The starting design is a 125-residue nanobody (VHH) modelled against a cyclase from the Terrabacteria group, possibly just one domain of that protein. All structures and binding outcomes here come from computation, not measurement.

Target sequence: MTFMLTRIQVGDYDAWKPMFDKDEPGARGSAKGYRILRSVDNPGEVTLLIEFASVDDAKVGRERLLASGVLDRFADKDLPKIVEEAEAHTY

Starting nanobody: EVQLVESGGGLVQPGGSLRLSCAASGVTSRIFAGGWFRQAPGKGREFVATHYTEGGSDRTNYADSVKGRFTISRDNAGNSVYLQMNSLRAEDTAVYYCLFIAYDPYDSNNVYKYWGQGTQVTVSS

Folding the sequences together gives this model.
Amino acid sequence: MTFMLTRIQVGDYDAWKPMFDKDEPGARGSAKGYRILRSVDNPGEVTLLIEFASVDDAKVGRERLLASGVLDRFADKDLPKIVEEAEAHTY
Amino acid sequence: EVQLVESGGGLVQPGGSLRLSCAASGVTSRIFAGGWFRQAPGKGREFVATHYTEGGSDRTNYADSVKGRFTISRDNAGNSVYLQMNSLRAEDTAVYYCLFIAYDPYDSNNVYKYWGQGTQVTVSS
Repeated sequence: MTFMLTRIQVGDYDAWKPMFDKDEPGARGSAKGYRILRSVDNPGEVTLLIEFASVDDAKVGRERLLASGVLDRFADKDLPKIVEEAEAHTY
Repeated sequence: EVQLVESGGGLVQPGGSLRLSCAASGVTSRIFAGGWFRQAPGKGREFVATHYTEGGSDRTNYADSVKGRFTISRDNAGNSVYLQMNSLRAEDTAVYYCLFIAYDPYDSNNVYKYWGQGTQVTVSS
């Protein structure tokens, strides 16, 4: 599985969530799904895992996201990285 | 080392025009986007425009406040980005920063953002 992985301090999650849902950049246009992970001790910090069918699809989504400027309003963030699942296991 | 140099700023009357230029040097990887942001005194940095390549096609994106007045372009190699600013208003007064986004030369799954030092634009009657 291929993911775009992004960490953002969004602050007010409920104020941020509508912007994420709208996806004005079209960054998830070819996405298969996503997970939003919230830090337990800092719930304004989110980690996004956006699944794509391929690295190339993920690169297009990342290009749209970065070029749109929507992330530049957040000072405390990691730039999106494209990663592949090396292992998944259930215990 | 990547270095970005902005030019073309200055003092202009309302309704006037300026053309900003930004040239990147030392880039060893593919630049896929170039753009402009601005910062007025006492305000945060604000998106102005980007020009980017997506699936072999050129795309542009503009802030609503500049649509129809500003035009972004890039040269064929993508190492220079330009902002034509027409019908300038007092509200356009800011330091303008260029931006390039490029793939990491050692890992095409990573990207870097490069910022210029800024050029002052002042629109004053």

Residues are numbered sequentially along each chain, without an antibody numbering scheme. The nanobody lies across a helical stretch of the target. Its CDR1 meets target Glu63, and CDR2 covers Val60, Arg64 and Ala67. CDR3 runs over target Lys59, Arg62, Glu63 and Leu66, reaching Asp72, loop residue Leu79 and strand residue Ile82. The binder's framework Phe37 rests against target Gly69 and Asp72.

Every mutation is in the binder. Each variant is built on and compared with the baseline, the best design up to that point.

## Variant 1

The mutation p.Arg30Asn replaces a CDR1 arginine that has no steady contact with the target. Computed binding goes down, and the baseline stays. The variant has no reliable pose, which the contacts do not explain.

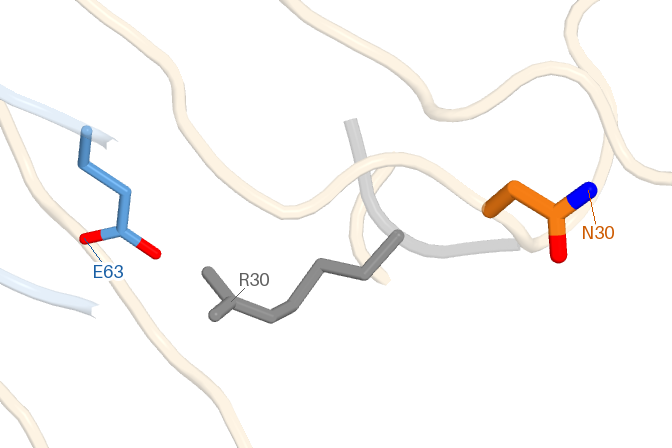
Close-up of p.Arg30Asn with target Glu63, using gray for the old side chain, orange for the new one and blue for target residues. Throughout, dashed lines are the polar contacts of just the one model drawn; the text follows the consensus of the predictions, so the two can differ.

## Variant 2

Two CDR3 positions turn acidic in p.Asn109Asp/p.Lys113Glu. Asn109 hydrogen-bonds through its backbone to target Arg62 and touches Ile82, while Lys113 forms a salt bridge with target Asp72 and touches Leu79. The pair is expected to reduce affinity. No placement is trustworthy. Glu113 might repel target Asp72, but the two mutations are not separated here.

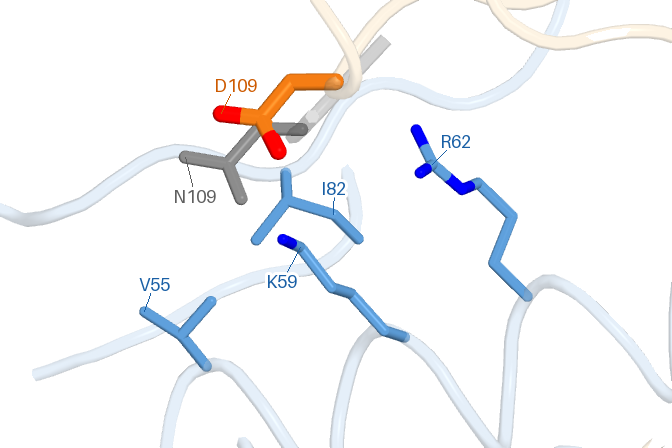
The p.Asn109Asp site with target Val55, Lys59, Arg62 and Ile82.

## Variant 3

In p.Thr53Asn/p.Val111Ile, the outgoing CDR2 threonine only grazes target Glu63, and the CDR3 valine sits against target Arg62 and Leu66. This is computed to be strongly favorable, and both mutations enter the baseline.

Asn53 still only grazes target Glu63, while Ile111 keeps the valine's partners and adds Leu79. Binder Tyr52 gains contact with target Arg64, and binder Asn109 now bonds to Arg62 through its side chain instead of its backbone. Isoleucine's extra carbon plausibly fills the space by the two target leucines, although neither mutation is tested alone.

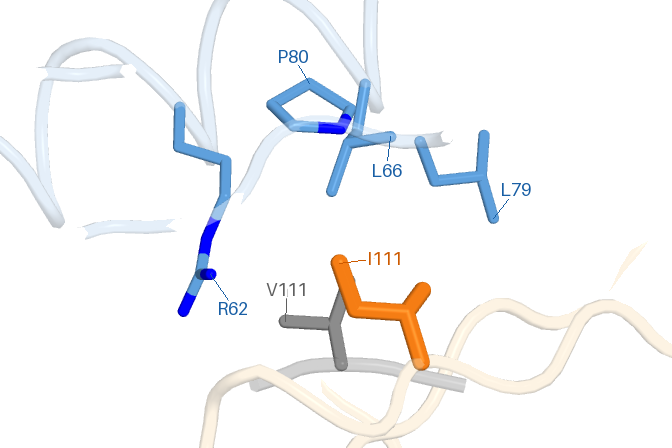
Close-up of p.Val111Ile with target Arg62, Leu66, Leu79 and Pro80.

## Variant 4

The mutation p.Ile101Val shortens a CDR3 side chain that rests on target Leu66. Computed binding goes down sharply. Val101 hardly reaches the leucine, suggesting that a single carbon matters for covering this hydrophobic spot.

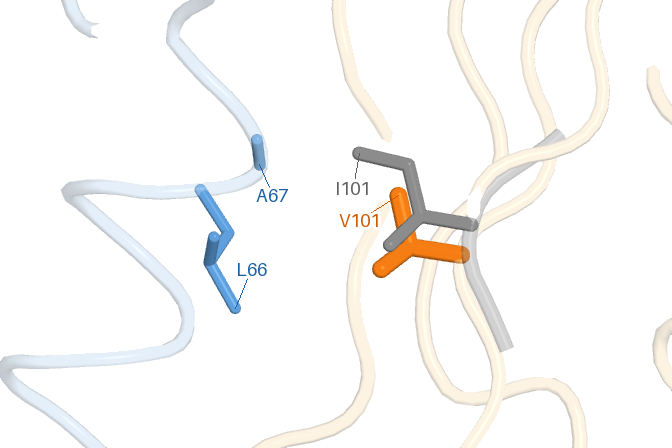
The p.Ile101Val site with target Leu66 and Ala67.

## Variant 5

Both mutations in p.Ser108Ala/p.Ile111Leu fall in CDR3. The Ser108 backbone hydrogen-bonds to target Arg62, and Ile111 contacts target Arg62, Leu66 and Leu79. A large reduction in affinity is expected. The model cannot place this binder with confidence. Leucine's different branching or the missing serine hydroxyl could be responsible.

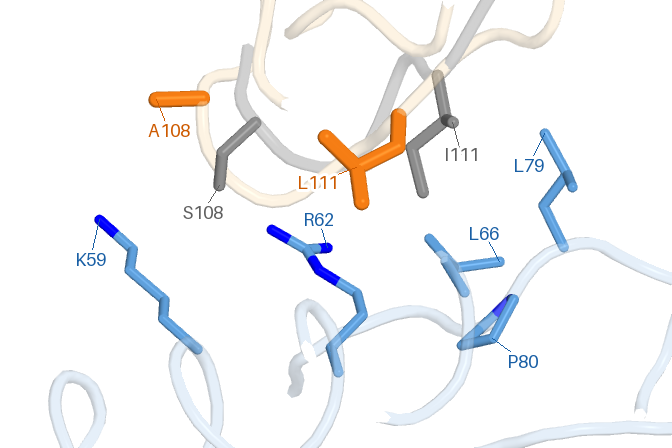
Close-up of p.Ser108Ala/p.Ile111Leu with target Lys59, Arg62, Leu66, Leu79 and Pro80.

## Variant 6

With p.Phe32His/p.Ile111Val, CDR1 exchanges the phenyl ring lying against target Glu63 and Leu66. Position 111, which contacts target Arg62, Leu66 and Leu79, returns to valine. The combination is computed to be very unfavorable. No dependable pose emerges. A more polar ring and a shorter side chain may both leave target Leu66 less well covered.

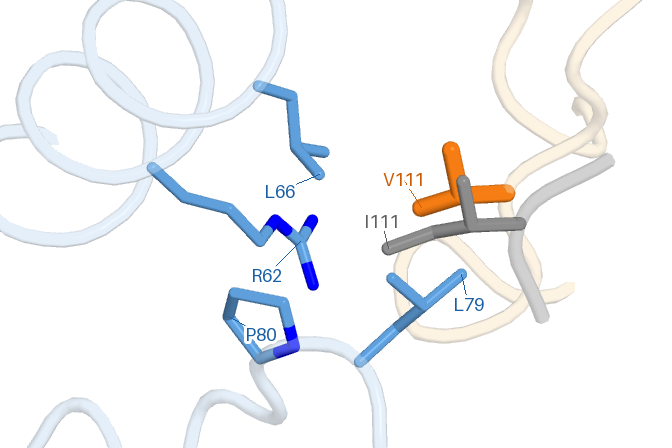
The p.Ile111Val site with target Arg62, Leu66, Leu79 and Pro80.

## Variant 7

Next comes p.Asn53Arg/p.Asn109Asp. Asn53 brushes target Glu63. In this baseline, Asn109 hydrogen-bonds to target Arg62 and the Ile82 backbone, and lies against Lys81 and Ile82. Computed binding drops steeply. The pose is uncertain, so although each new charge complements a nearby target residue, there is no evidence that either pair forms.

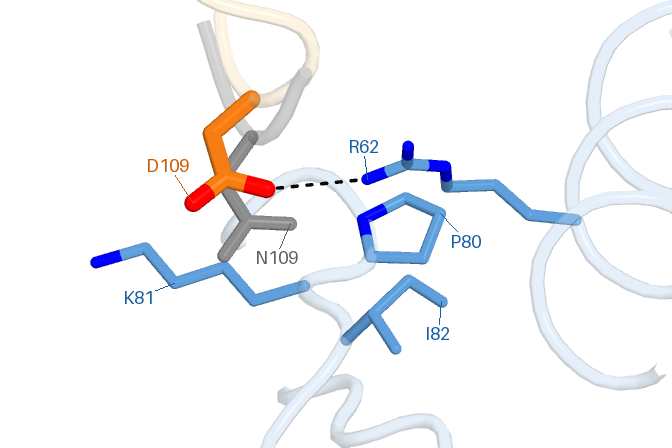
Close-up of p.Asn109Asp with target Arg62, Pro80, Lys81 and Ile82.

## Variant 8

The pair p.Tyr52Phe/p.Asn109Trp removes the hydroxyl from a CDR2 ring touching target Arg64 and Ala67, and enlarges the residue linking target Arg62 to Lys81 and Ile82. It is expected to reduce affinity greatly.

The pose shifts. Phe52 meets target Leu66 and Ala67, while Trp109 leaves the strand for target Lys59 and bonds to Arg62 through its own backbone. Binder Phe37, Phe47 and Thr50 lose their packing against target Asp72, Ser68 and Ala67, respectively. The indole may be too large for the asparagine's niche, though Phe52 could also contribute.

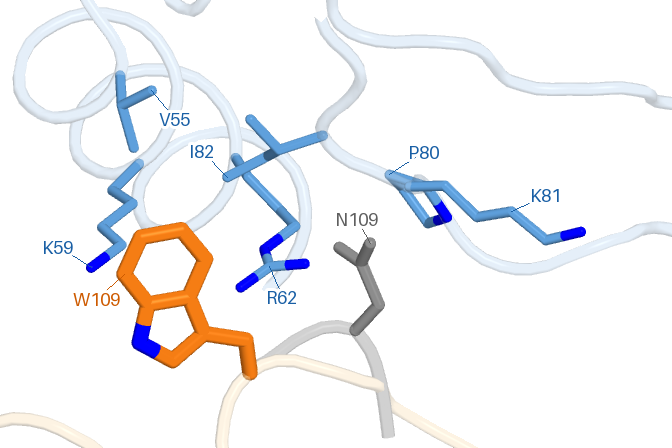
The p.Asn109Trp site with target Val55, Lys59, Arg62, Pro80, Lys81 and Ile82.

## Variant 9

In p.Phe32Trp/p.Glu54Lys, the ring over target Glu63 and Leu66 grows. CDR2 also reverses the charge of Glu54, which touches target Val60 and forms a salt bridge with Arg64. Computed binding goes far down. No convincing pose is found. Lys54 could repel target Arg64, and Trp32 could crowd the helix.

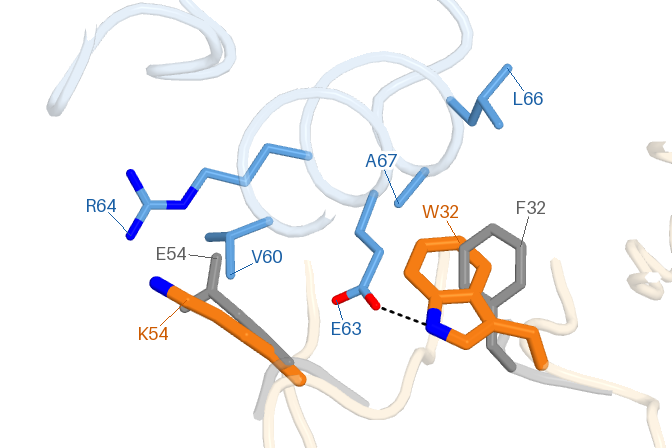
Close-up of p.Phe32Trp/p.Glu54Lys with target Val60, Glu63, Arg64, Leu66 and Ala67.

## Variant 10

Here p.Asn109Trp alone replaces the amide that bonds to target Arg62 and the Ile82 backbone. It is computed to be highly unfavorable. The binder has no reliable placement. Tryptophan therefore does harm without Phe52, probably because it cannot reproduce the compact polar link between helix and strand.

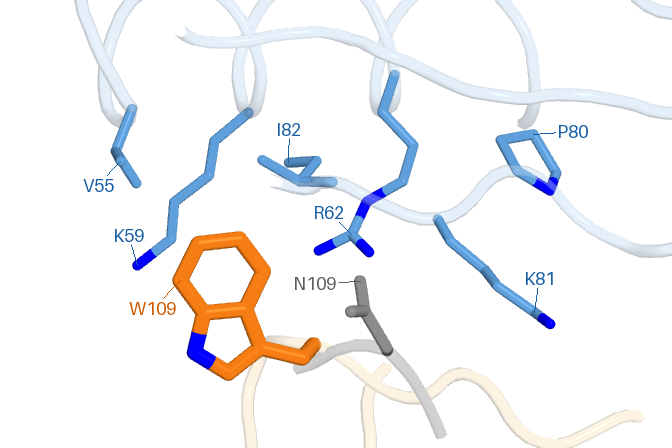
The single p.Asn109Trp mutation with target Arg62, Pro80, Lys81 and Ile82.

## Variant 11

The mutation p.Lys113Tyr replaces the CDR3 lysine that forms a salt bridge with target Asp72. It is expected to enhance affinity and joins the baseline.

Tyr113 lies against target Leu66 and Leu79. The binder's framework Arg45 now pairs with target Asp72, and its Phe47 gains contact with Gly69. The ring likely extends the hydrophobic cover over the leucines while the aspartate keeps a positive partner.

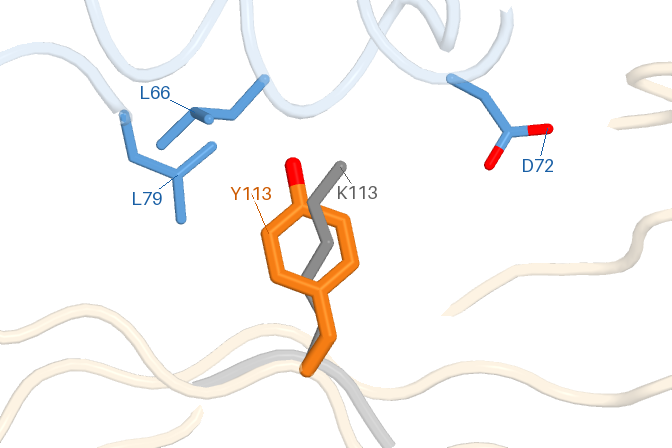
Close-up of p.Lys113Tyr with target Leu66, Asp72 and Leu79.

## Variant 12

Two rings become lysines in p.Phe32Lys/p.Tyr103Lys. Phe32 covers target Glu63 and Leu66, while CDR3 Tyr103 lies along target Arg62 and Glu63 and hydrogen-bonds to the latter. Computed binding falls heavily. The pose is unresolved. Any attraction to target Glu63 presumably fails to replace the aromatic packing, and Arg62 may repel the new charges.

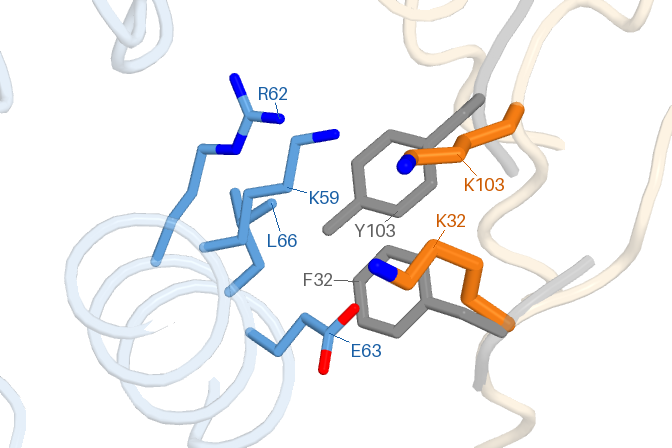
The p.Phe32Lys/p.Tyr103Lys variant laid onto the baseline pose, with target Lys59, Arg62, Glu63 and Leu66.

## Variant 13

The mutations p.Phe32Leu/p.Tyr113Asp replace two rings that share target Leu66, with Phe32 also touching Glu63 and Tyr113 touching Leu79. Together they are computed to be strongly unfavorable.

Leu32 scarcely reaches target Leu66, Asp113 keeps only Leu79, and the pose shifts. Binder Phe37 moves from target Asp72 to Ala75, Phe47 moves from Ser68 to Arg73, and Thr50 picks up Asp72. The salt bridge from binder Arg45 breaks. Thinner cover on target Leu66 and an acid near Asp72 are both plausible causes.

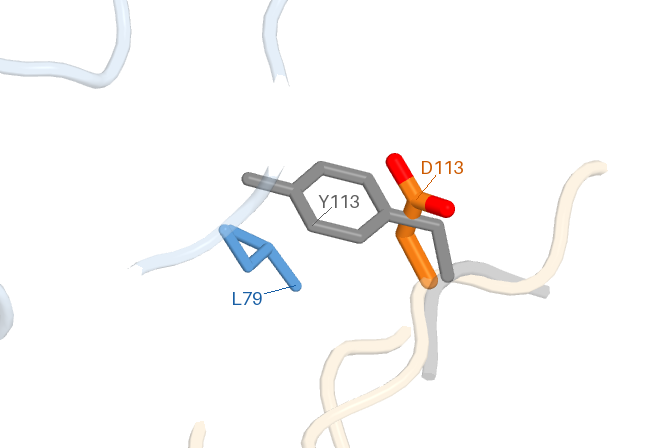
Close-up of p.Tyr113Asp with target Leu79, with the baseline binder laid onto the new pose.

## Variant 14

In p.Gly55Leu/p.Tyr113Gln, a CDR2 glycine with no steady target contact gains a side chain, and the ring on target Leu66 and Leu79 becomes an amide. Computed binding is essentially unchanged, so the baseline stays. Leu55 reaches target Val60, while Gln113 only skims Leu79. New packing may offset lost packing, or both effects may be small.

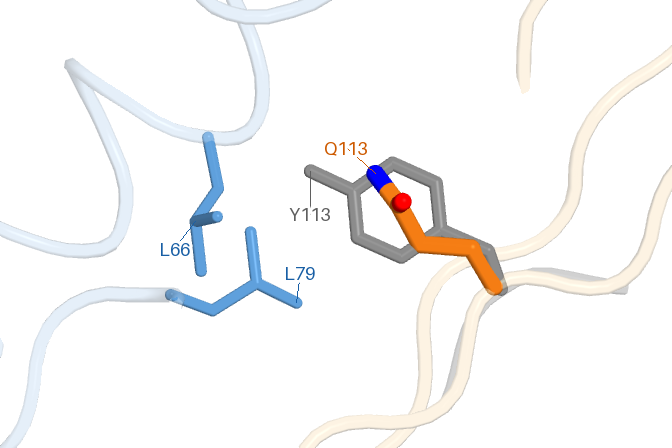
The p.Tyr113Gln site with target Leu66 and Leu79.

## Variant 15

The pair p.Phe32Ile/p.Tyr52Leu puts aliphatic side chains in place of the rings on target Glu63 and Leu66 (Phe32) and on target Arg64 and Ala67 (Tyr52). Affinity is expected to be much lower. No credible pose results. Hydrophobicity alone may not substitute for a flat ring at one or both sites.

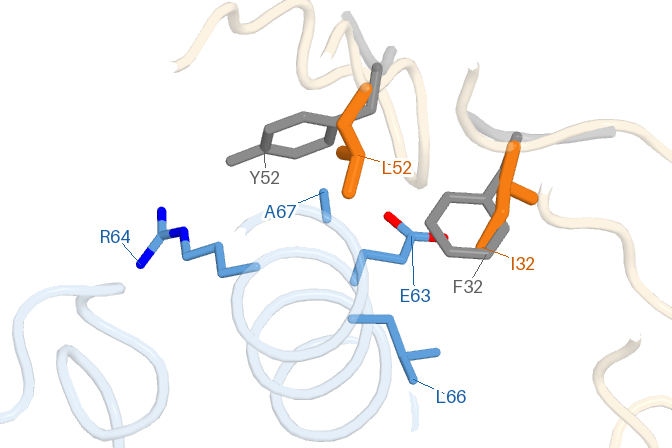
The p.Phe32Ile/p.Tyr52Leu variant laid onto the baseline pose, with target Glu63, Arg64, Leu66 and Ala67.

## Variant 16

With p.Asn109Glu, a longer, acidic side chain replaces the amide contacting target Arg62, Lys81 and Ile82. This is computed to be very unfavorable. The binder's position becomes uncertain. Despite the two basic neighbors, glutamate may be too long for this spot, and it lacks the amide's hydrogen-bond donor.

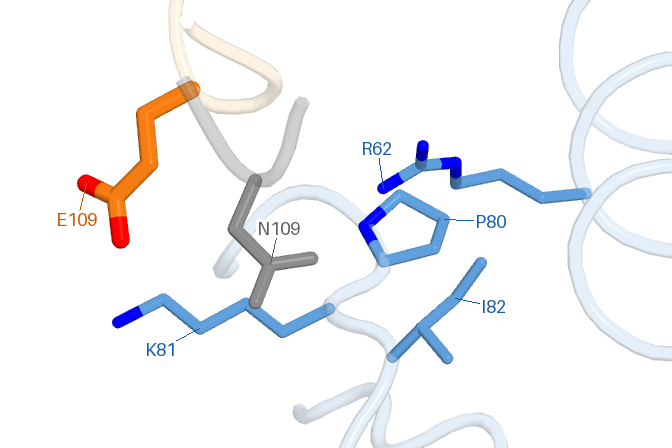
Close-up of p.Asn109Glu with target Arg62, Pro80, Lys81 and Ile82.

## Variant 17

The mutations p.Glu54Asn/p.Ile111Gln replace the acid paired with target Arg64 and the hydrophobic residue against target Arg62, Leu66 and Leu79. Computed binding goes down by a wide margin.

The binder adopts a different pose. Asn54 hydrogen-bonds to target Glu63, and Gln111 touches target Leu79 and bonds to its backbone. These bonds apparently do not make up for the lost salt bridge and helix packing.

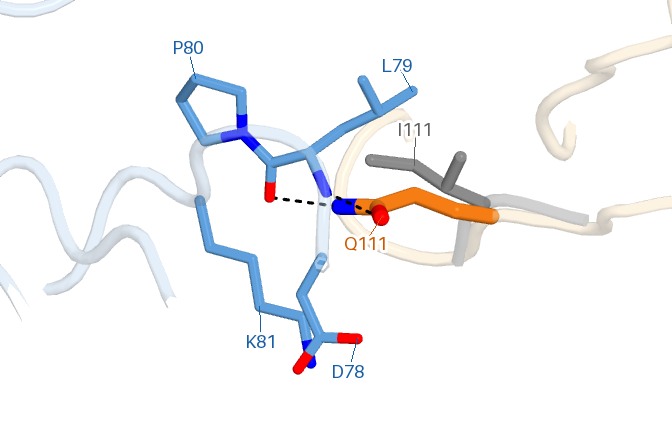
The p.Ile111Gln site with target Asp78, Leu79, Pro80 and Lys81, with the baseline binder laid onto the new pose.

## Variant 18

On its own, p.Asn109Asp adds charge with little change in size to the residue bonded to target Arg62 and the Ile82 backbone. It is expected to reduce affinity.

Asp109 forms a salt bridge with target Arg62 and keeps both the Lys81 contact and the bond to the Ile82 backbone. However, it no longer packs against Ile82, and binder Tyr103 loses its hydrogen bond to target Glu63. These losses, perhaps with the cost of burying a charge, seem to outweigh the salt bridge.

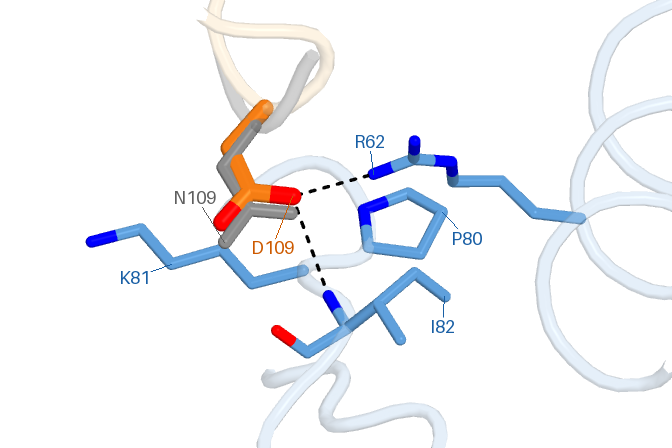
The single p.Asn109Asp mutation with target Arg62, Pro80, Lys81 and Ile82.

## The resulting design

The best design overall is variant 11, carrying p.Thr53Asn/p.Val111Ile/p.Lys113Tyr. Its interface is modelled with confidence, and it is predicted to bind far better than the starting nanobody.

Final nanobody: EVQLVESGGGLVQPGGSLRLSCAASGVTSRIFAGGWFRQAPGKGREFVATHYNEGGSDRTNYADSVKGRFTISRDNAGNSVYLQMNSLRAEDTAVYYCLFIAYDPYDSNNIYYYWGQGTQVTVSS

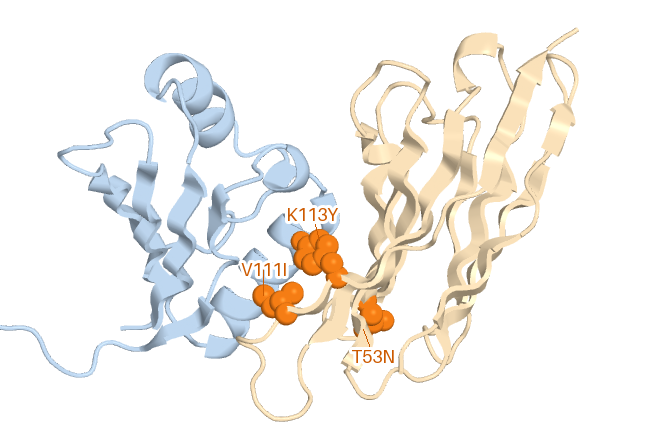
The whole final complex, with the target in pale blue, the binder in pale orange and the side chains that differ from the start as orange spheres.

## What this target wants

The predictions favor close hydrophobic cover of target Leu66 and Leu79 by binder Phe32, Ile101, Ile111 and Tyr113. Position 101 needs more reach than valine offers. Tyrosine beats lysine at 113, although glutamine is tolerated there alongside Leu55. Every variant that alters Phe32, Tyr52, Tyr103 or Ile111 fares much worse, but each carries two mutations, so the individual requirements are less certain.

Around this center, the favored design makes specific polar contacts. Binder Glu54 pairs with target Arg64, and binder Arg45 with target Asp72. Binder Tyr103 bonds to target Glu63, Ser108 to Arg62, and Thr50 and Asn61 to the Ala67 backbone. Position 109 prefers a small, neutral amide linking target Arg62 to the Ile82 backbone, as aspartate, glutamate and tryptophan each lower computed binding.

The predictions argue against thinning the cover on target Leu66, adding bulk at binder position 109, or introducing a charge merely because an opposite one lies nearby. They also favor keeping binder Arg30, even though it makes no steady contact with the target.